A Nanobody Against a HicB Family Protein, Step by Step

Target, a HicB family protein from bacteria, numbered sequentially: MLEYKGYVGTVEPDEGAFIGRVVGLRDVITFEGETYREVEQAFRDSIDDYLAFCAERGEQPDRTFKGRIPLRLTPEVHRRAAARAEAEGLSLNQWIAKRIEAAVARP
Starting nanobody, also numbered sequentially: EVQLVESGGGVVQPGGSLRLSCVASRIISYFSSMAWYRQTPGNQRDWLATIQTVVAANYADSVKGRFTVSRDNAKNTVYLQMNSLRPEDTALYYCRDSATRYWGQGTLVTVSS

Folding the sequences together gives this model.
Amino acid sequence: MLEYKGYVGTVEPDEGAFIGRVVGLRDVITFEGETYREVEQAFRDSIDDYLAFCAERGEQPDRTFKGRIPLRLTPEVHRRAAARAEAEGLSLNQWIAKRIEAAVARP
Amino acid sequence: EVQLVESGGGVVQPGGSLRLSCVASRIISYFSSMAWYRQTPGNQRDWLATIQTVVAANYADSVKGRFTVSRDNAKNTVYLQMNSLRPEDTALYYCRDSATRYWGQGTLVTVSS
């Protein structure tokens, strides 16, 4: 997985080259390269090109991750999380976000 | 479904030039890259060049400095300018929409004396 300026891209081999796509956008952004290192650079260049294009036209660029996800929990897990959040003085959403932050910060 | 039509192929002497065109029936997004490939008999297709939305382009080492890709989004057209052509550039040339991964039908380029 590739990351650049808050965008995430995936890369796969295809037809003797590498092809990539930015994930999670309404706009379709793709890029290609002969080697994986070249496709990494193409990813960065595609994002810069996209952002410059949006800025030039006065348009808001679409974003890969907006920090909103649908979440479905079992009733038991939901009750336990809500109780833990209340005990810590947090909303359920804040408590969940704090747990996820700790989990993704782990090396 | 996108249809891609390549044109501009033909017979040219070594050292000559050709410009290929690829017209798309529609564009799904201005930000989808368009790519050129070529194929010789019995071999896999070789990637040659990719053009992004505005200025970003990259090239396979075998054609760097000789081939230039460009696009005209108003015409849904991508171009491949081929200079200093060599007999080993003889191939069927395809364009490809990277978003849909659809291929054109190809246009034949023959470089011979």

The structures and the binding effects described here were all computed, not measured; they are plausible, but they remain predictions.

1. The first swap was A to R at position 99, in CDR3 of the binder. Predicted binding was much weaker, so the starting design stayed in place as the working design. A99 had used its backbone to hydrogen-bond the target's R21. With arginine there, the model no longer placed the residue reliably. A likely reason is charge: the swap set a large, positive side chain beside a target residue that is itself positive.

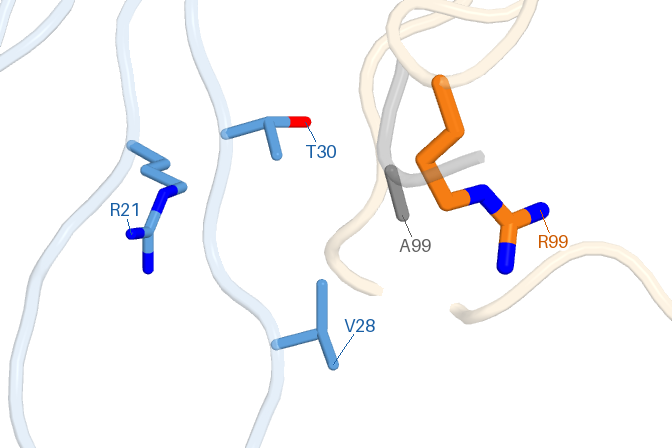
Close-up of A99R, with the old side chain in gray, the new one in orange and target residues R21, V28 and T30 in blue. Throughout, dashed lines are the polar contacts of just the one model drawn; only those that persist from model to model count as bonds in the text.

2. Step two combined three swaps: S to R at position 29 (CDR1), N to R at position 58 (CDR2) and S to T at position 98 (CDR3). The modelled interaction got weaker, and none was kept. S29 had only grazed the target's V28. N58 had reached the backbone of E32 with its side chain, and S98 had hydrogen-bonded E32 while resting against T30. None of the replacements had a dependable modelled position. Arginine is far bulkier than serine or asparagine, which may have mattered, but the three effects can't be separated.

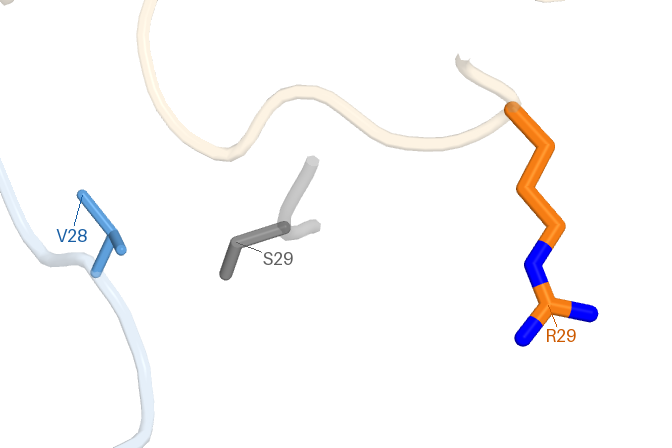
Close-up of S29R, laid onto the earlier design's pose, with target residue V28.

3. Next came F to N at position 31 and S to A at position 32, both in CDR1, with V to A at position 54 in CDR2. Together they were predicted to weaken binding greatly, and the working design was unchanged. F31 had sat among the target's D27, I29, Y50 and F53, while S32 had paired backbone to backbone with V28. V54 had touched D49 and F53, and its backbone had hydrogen-bonded D49. Asparagine is small, polar and not aromatic, so it was probably a poor stand-in for phenylalanine beside Y50 and F53. The share owed to the other two swaps is unknown.

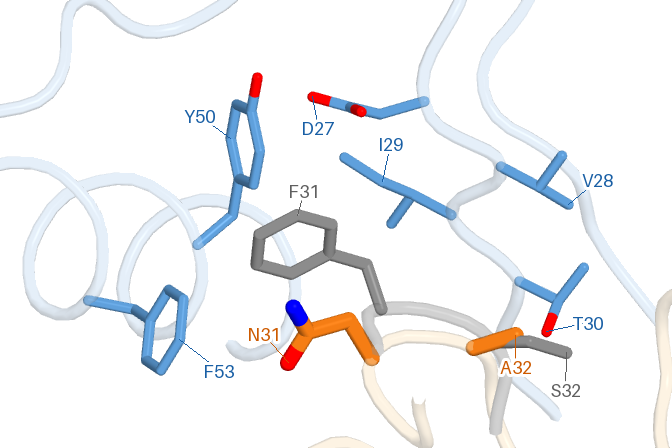
Close-up of F31N and S32A, laid onto the earlier design's pose, with target residues D27, V28, I29, T30, Y50 and F53.

4. Two CDR2 swaps, T to G at position 53 and V to I at position 54, were joined by R to M at position 96 in CDR3. Predicted binding was weaker, and all three were dropped. T53 and V54 had both hydrogen-bonded D49 through their backbones, and R96 had formed a salt bridge with the target's D14. Methionine carries no charge, so it could not have replaced that salt bridge. This is a reasonable partial explanation, though the trio doesn't show which swap cost most.

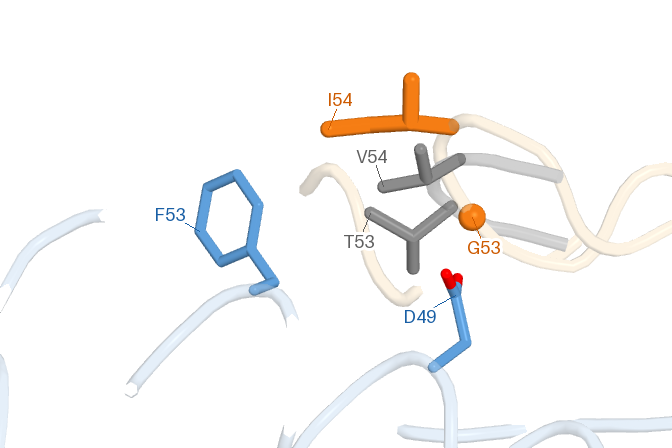
Close-up of V54I and T53G, with target residues D49 and F53.

5. Here F became H at position 31, R became I at position 96 and R became S at position 101. The modelled interaction got much weaker, and the design was set aside. The two CDR3 arginines had faced acidic residues on target strands: R96 paired with D14, and R101 with both E12 and D14 while also lying against I19. Isoleucine and serine are uncharged, so the loss of both positive charges probably hurt. Histidine at 31, aromatic but more polar than phenylalanine, was not tested alone.

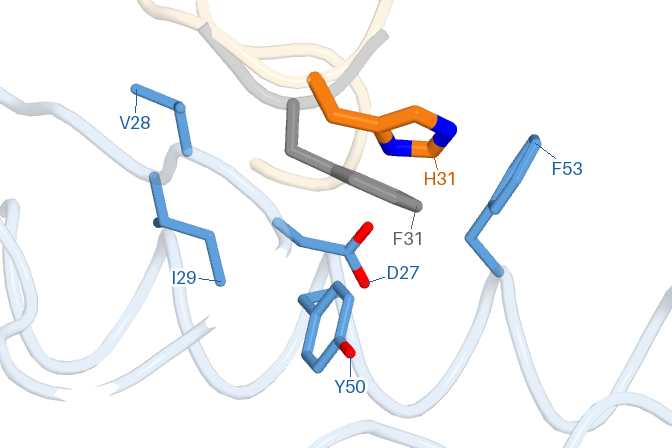
Close-up of F31H, laid onto the earlier design's pose, with target residues D27, V28, I29, Y50 and F53.

6. Step six stayed within CDR3: R to F at position 96, S to L at position 98 and R to K at position 101. Predicted binding fell sharply, and the working design stood. Lysine kept the positive charge at 101, but phenylalanine removed the one facing D14, and leucine could not make the side-chain hydrogen bond that S98 had made to E32. Losing polar partners for acidic residues is the likeliest problem. Whether lysine alone would serve at 101 remains open.

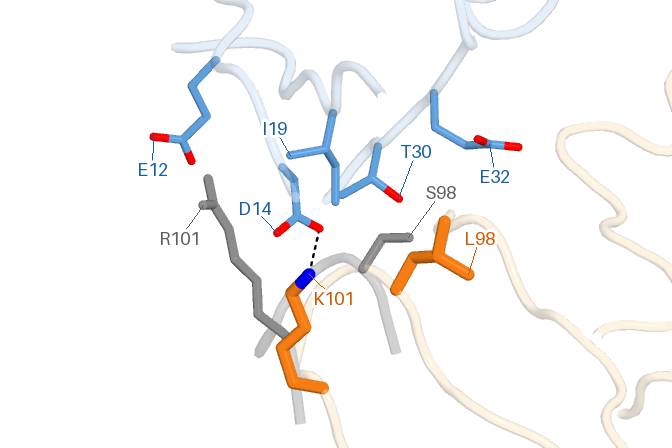
Close-up of S98L and R101K, with target residues E12, D14, I19, T30 and E32.

7. A single swap followed, T to P at position 50 in CDR2. It was predicted to weaken binding greatly and was not kept. T50 had both touched the target's E32 and hydrogen-bonded it. Proline has no hydroxyl group, so that bond could not be remade, which probably explains at least part of the loss.

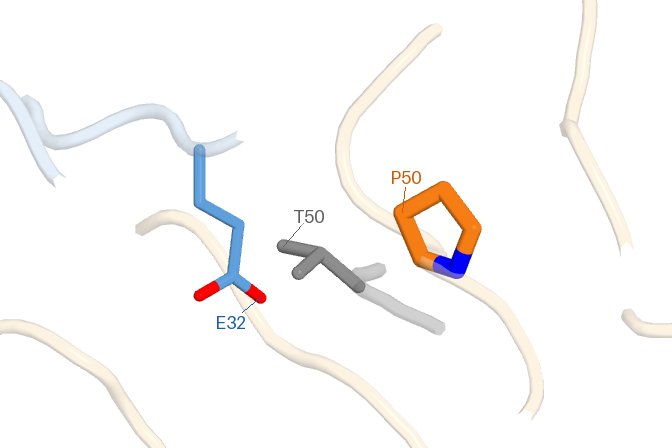
Close-up of T50P, with target residue E32.

8. Step eight made three swaps at once: Y to R at position 30 and F to Y at position 31 in CDR1, and V to A at position 54 in CDR2. Predicted binding was much stronger, and all three were carried forward into a new working design. Y30 had had no steady contact; R30 formed a salt bridge with the target's E59, despite lying close to the like-charged R57. Y31 kept its place against D27, Y50 and F53 and added a hydrogen bond to E59. A54 still bonded D49 through its backbone and touched F53, while neighbors Q52, V55 and A56 gained contacts with D49. A positive charge and a hydroxyl near an acidic residue offer a sensible reason, but the credit belongs to the set.

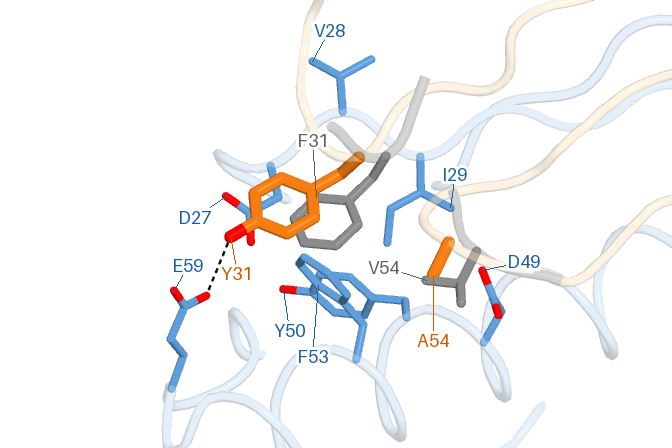
Close-up of F31Y and V54A, with target residues D27, V28, I29, D49, Y50, F53 and E59.

9. S to L at position 98 was now tried alone. The modelled interaction got much weaker, and serine stayed. S98 had still been resting on T30 and hydrogen-bonding E32, whereas the leucine had no trustworthy placement. A greasy side chain can't hydrogen-bond a glutamate, which is probably why it fared badly here.

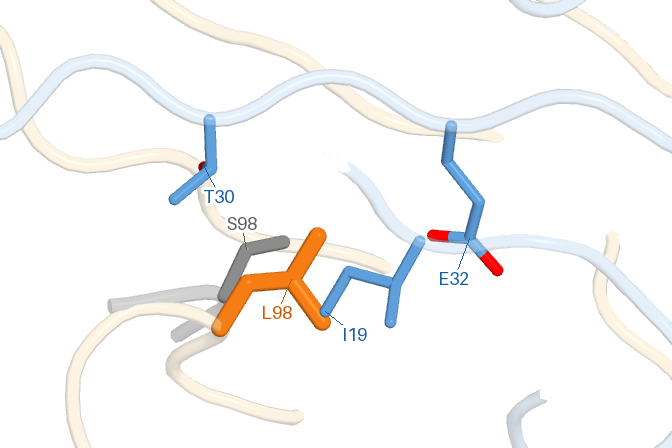
Close-up of S98L, with target residues I19, T30 and E32.

10. At position 33, in CDR1, S was swapped for A. Predicted binding was weaker, and the swap was rejected. The backbone hydrogen bond to T30 survived, and A33 lay against T30 and F31. What disappeared were the side-chain hydrogen bonds to T30 and E32. Because this swap stood alone, the serine hydroxyl is the natural suspect.

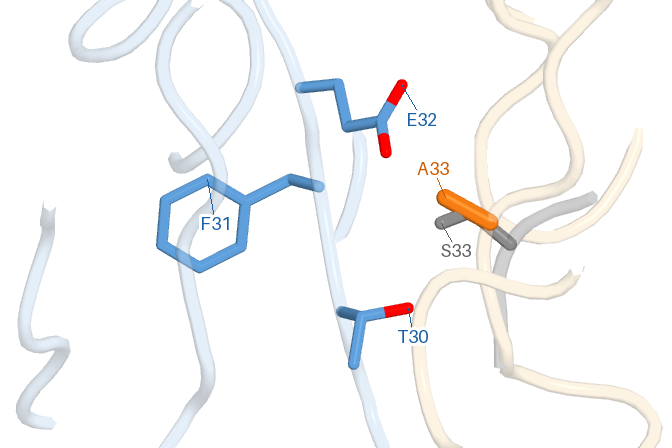
Close-up of S33A, with target residues T30, F31 and E32.

11. The same S to A at position 33 returned with T to I at position 53 and S to L at position 98. Predicted binding was much weaker, and nothing was carried forward. Yet several contacts were gained: I53 touched Y50 as well as F53, L98 lay against I19, T30 and E32, and Y37 and W47 each hydrogen-bonded E32. The losses included the side-chain hydrogen bonds of S33 and S98. The extra greasy contact apparently did not make up for lost polar ones, in keeping with how the swaps at 33 and 98 had fared alone.

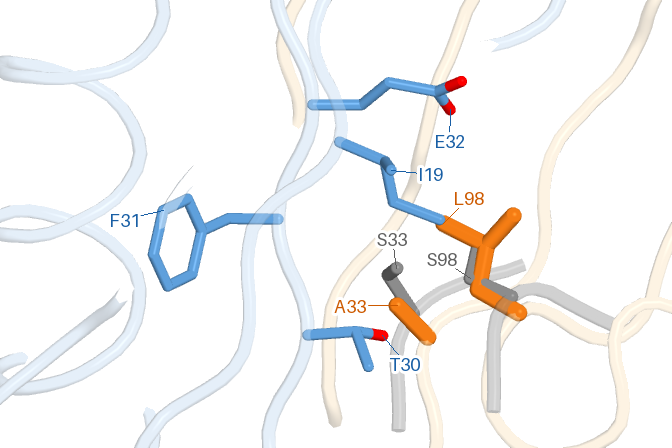
Close-up of S98L and S33A, with target residues I19, T30, F31 and E32.

12. V to G at position 55, in CDR2, was another single swap. Predicted binding was stronger, and glycine joined the working design. The position's one listed contact, a backbone hydrogen bond to D49, was unchanged. The differences lay in CDR1: R30 now touched F53, and Y31 reached I29 and the backbone of S46 while giving up D27 and E59. S32 also lost its backbone pairing with V28. Removing the valine side chain may have given the loops room to resettle, though the contacts don't prove it.

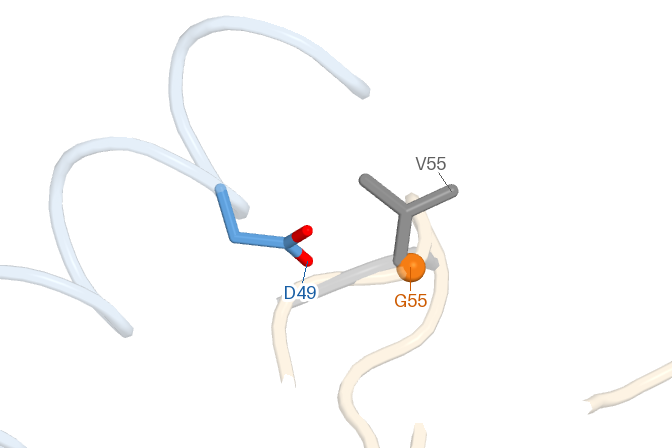
Close-up of V55G, with target residue D49.

13. Y to W at position 31 tested a larger aromatic ring. The modelled interaction got much weaker, and tyrosine was retained. W31 still lay against Y50 and F53, but the contact with I29 and the hydrogen bonds to D49 and the backbone of S46 were gone. R30 also lost its contact with F53. Tryptophan is bulkier and lacks tyrosine's hydroxyl, so aromatic contact alone seems not to have been enough.

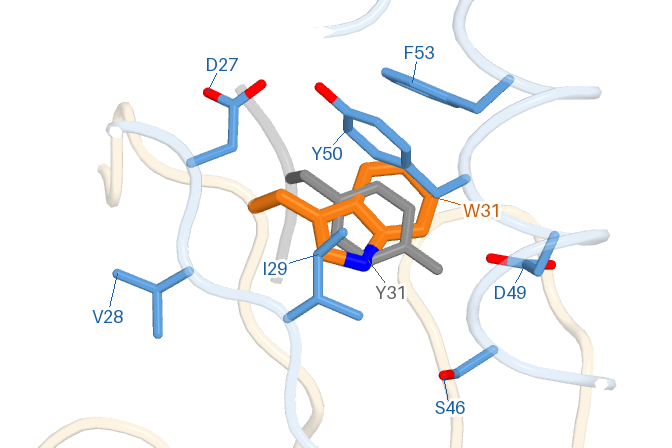
Close-up of Y31W, with target residues D27, V28, I29, S46, D49, Y50 and F53.

14. Two swaps came next, Y to Q at position 31 and S to F at position 98. Together they were predicted to weaken binding greatly, and the working design was untouched. Glutamine is polar but has no ring to set against Y50 and F53; phenylalanine has a ring but can't hydrogen-bond E32 as S98 had. Each swap kept the wrong half of the chemistry, a plausible reading that still leaves their shares unknown.

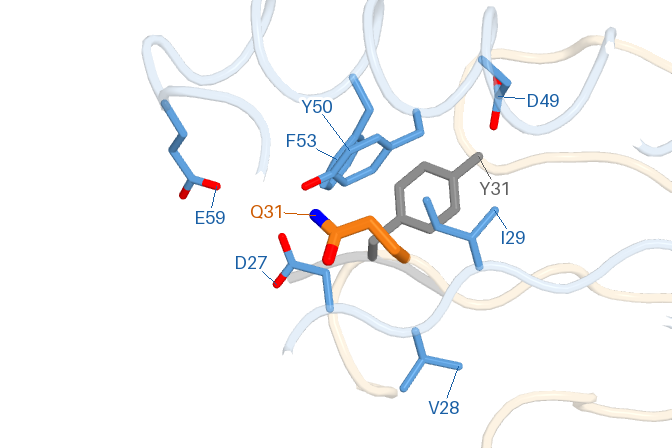
Close-up of Y31Q, with target residues D27, V28, I29, D49, Y50, F53 and E59.

15. A to K at position 35, in CDR1, was paired with T to V at position 53 in CDR2. Predicted binding dropped heavily, and both were discarded. A35 had come only marginally near E32, while T53 had touched F53 and bonded D49 through its backbone. Lysine's charge might suit a glutamate, but it is much larger than alanine, and crowding is one possible cause. The pair leaves valine's own effect unresolved.

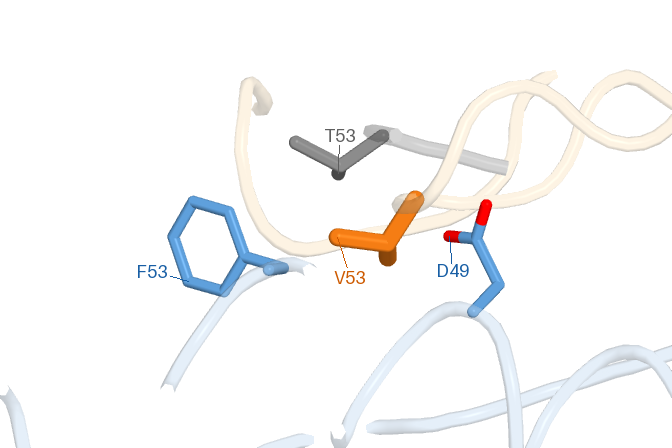
Close-up of T53V, laid onto the earlier design's pose, with target residues D49 and F53.

16. Y to F at position 31 was combined with R to G at position 101. Predicted binding was much weaker, and neither swap was kept. F31 held on to Y50 and F53 but lost the hydrogen bonds to D49 and the backbone of S46. G101 touched nothing steadily, where R101 had paired with E12 and lain against I19. A missing hydroxyl and a missing charge both fit the result, and the step can't weigh one against the other.

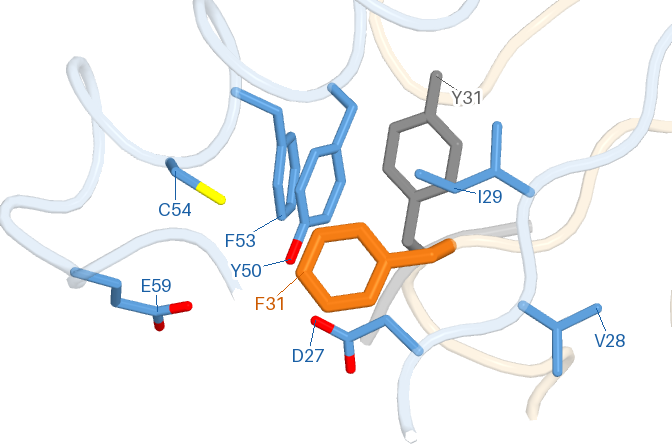
Close-up of Y31F, with target residues D27, V28, I29, Y50, F53, C54 and E59.

17. The last step changed two CDR1 residues, I to T at position 28 and S to N at position 32. Predicted binding was stronger, and both were carried forward. Neither position had a steady contact with the target before or after, so the contacts don't explain the gain. Nor can it be assigned to one swap.

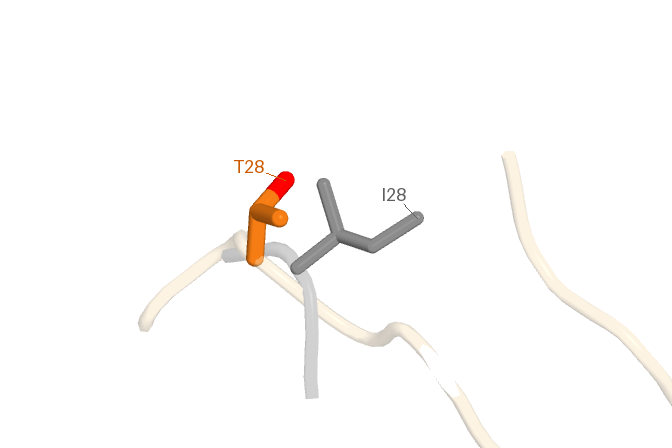
Close-up of I28T, with no target residue close enough to be drawn.

The overall best was therefore the design from step 17, with predicted binding much stronger than the start: EVQLVESGGGVVQPGGSLRLSCVASRITSRYNSMAWYRQTPGNQRDWLATIQTAGAANYADSVKGRFTVSRDNAKNTVYLQMNSLRPEDTALYYCRDSATRYWGQGTLVTVSS

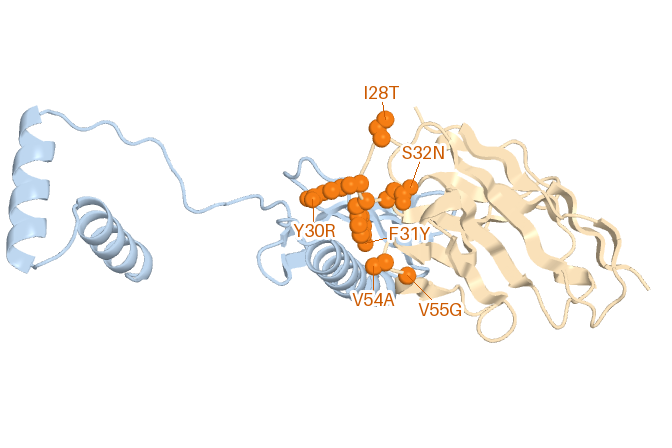
The whole final complex, with the target in pale blue, the binder in pale orange and the side chains that differ from the start as orange spheres.

What this target wants from a binder

The predictions favor a binder that answers an acidic surface with positive and hydroxyl-bearing side chains, and sets one well-chosen aromatic ring against Y50 and F53.

In CDR1, position 31 favors tyrosine, which combines a ring with a hydroxyl. Tryptophan failed alone in the model; phenylalanine, histidine, asparagine and glutamine did poorly only in company, so their own effects are less certain. Arginine at 30 looks useful, ending with salt bridges to D27 and E59, though it arrived with two other swaps. Serine at 33 is favored over alanine.

In CDR2, keep threonine at 50 and avoid proline. Glycine at 55 is favored over valine. Alanine at 54 belonged to one much stronger set and one much weaker one, so it is acceptable rather than proven. Threonine at 53 is the cautious choice, since glycine, isoleucine and valine appeared only in weaker combinations.

In CDR3, position 98 wants a small side chain that can hydrogen-bond E32: leucine failed alone, and threonine and phenylalanine appeared only in weaker sets. Keep alanine at 99, away from arginine's bulk and charge. Arginines at 96 and 101 suit D14 and E12, and every set that replaced either was predicted to be weaker, though neither was tested alone.

Above all, avoid trading a polar partner of an acidic residue for greasy contact.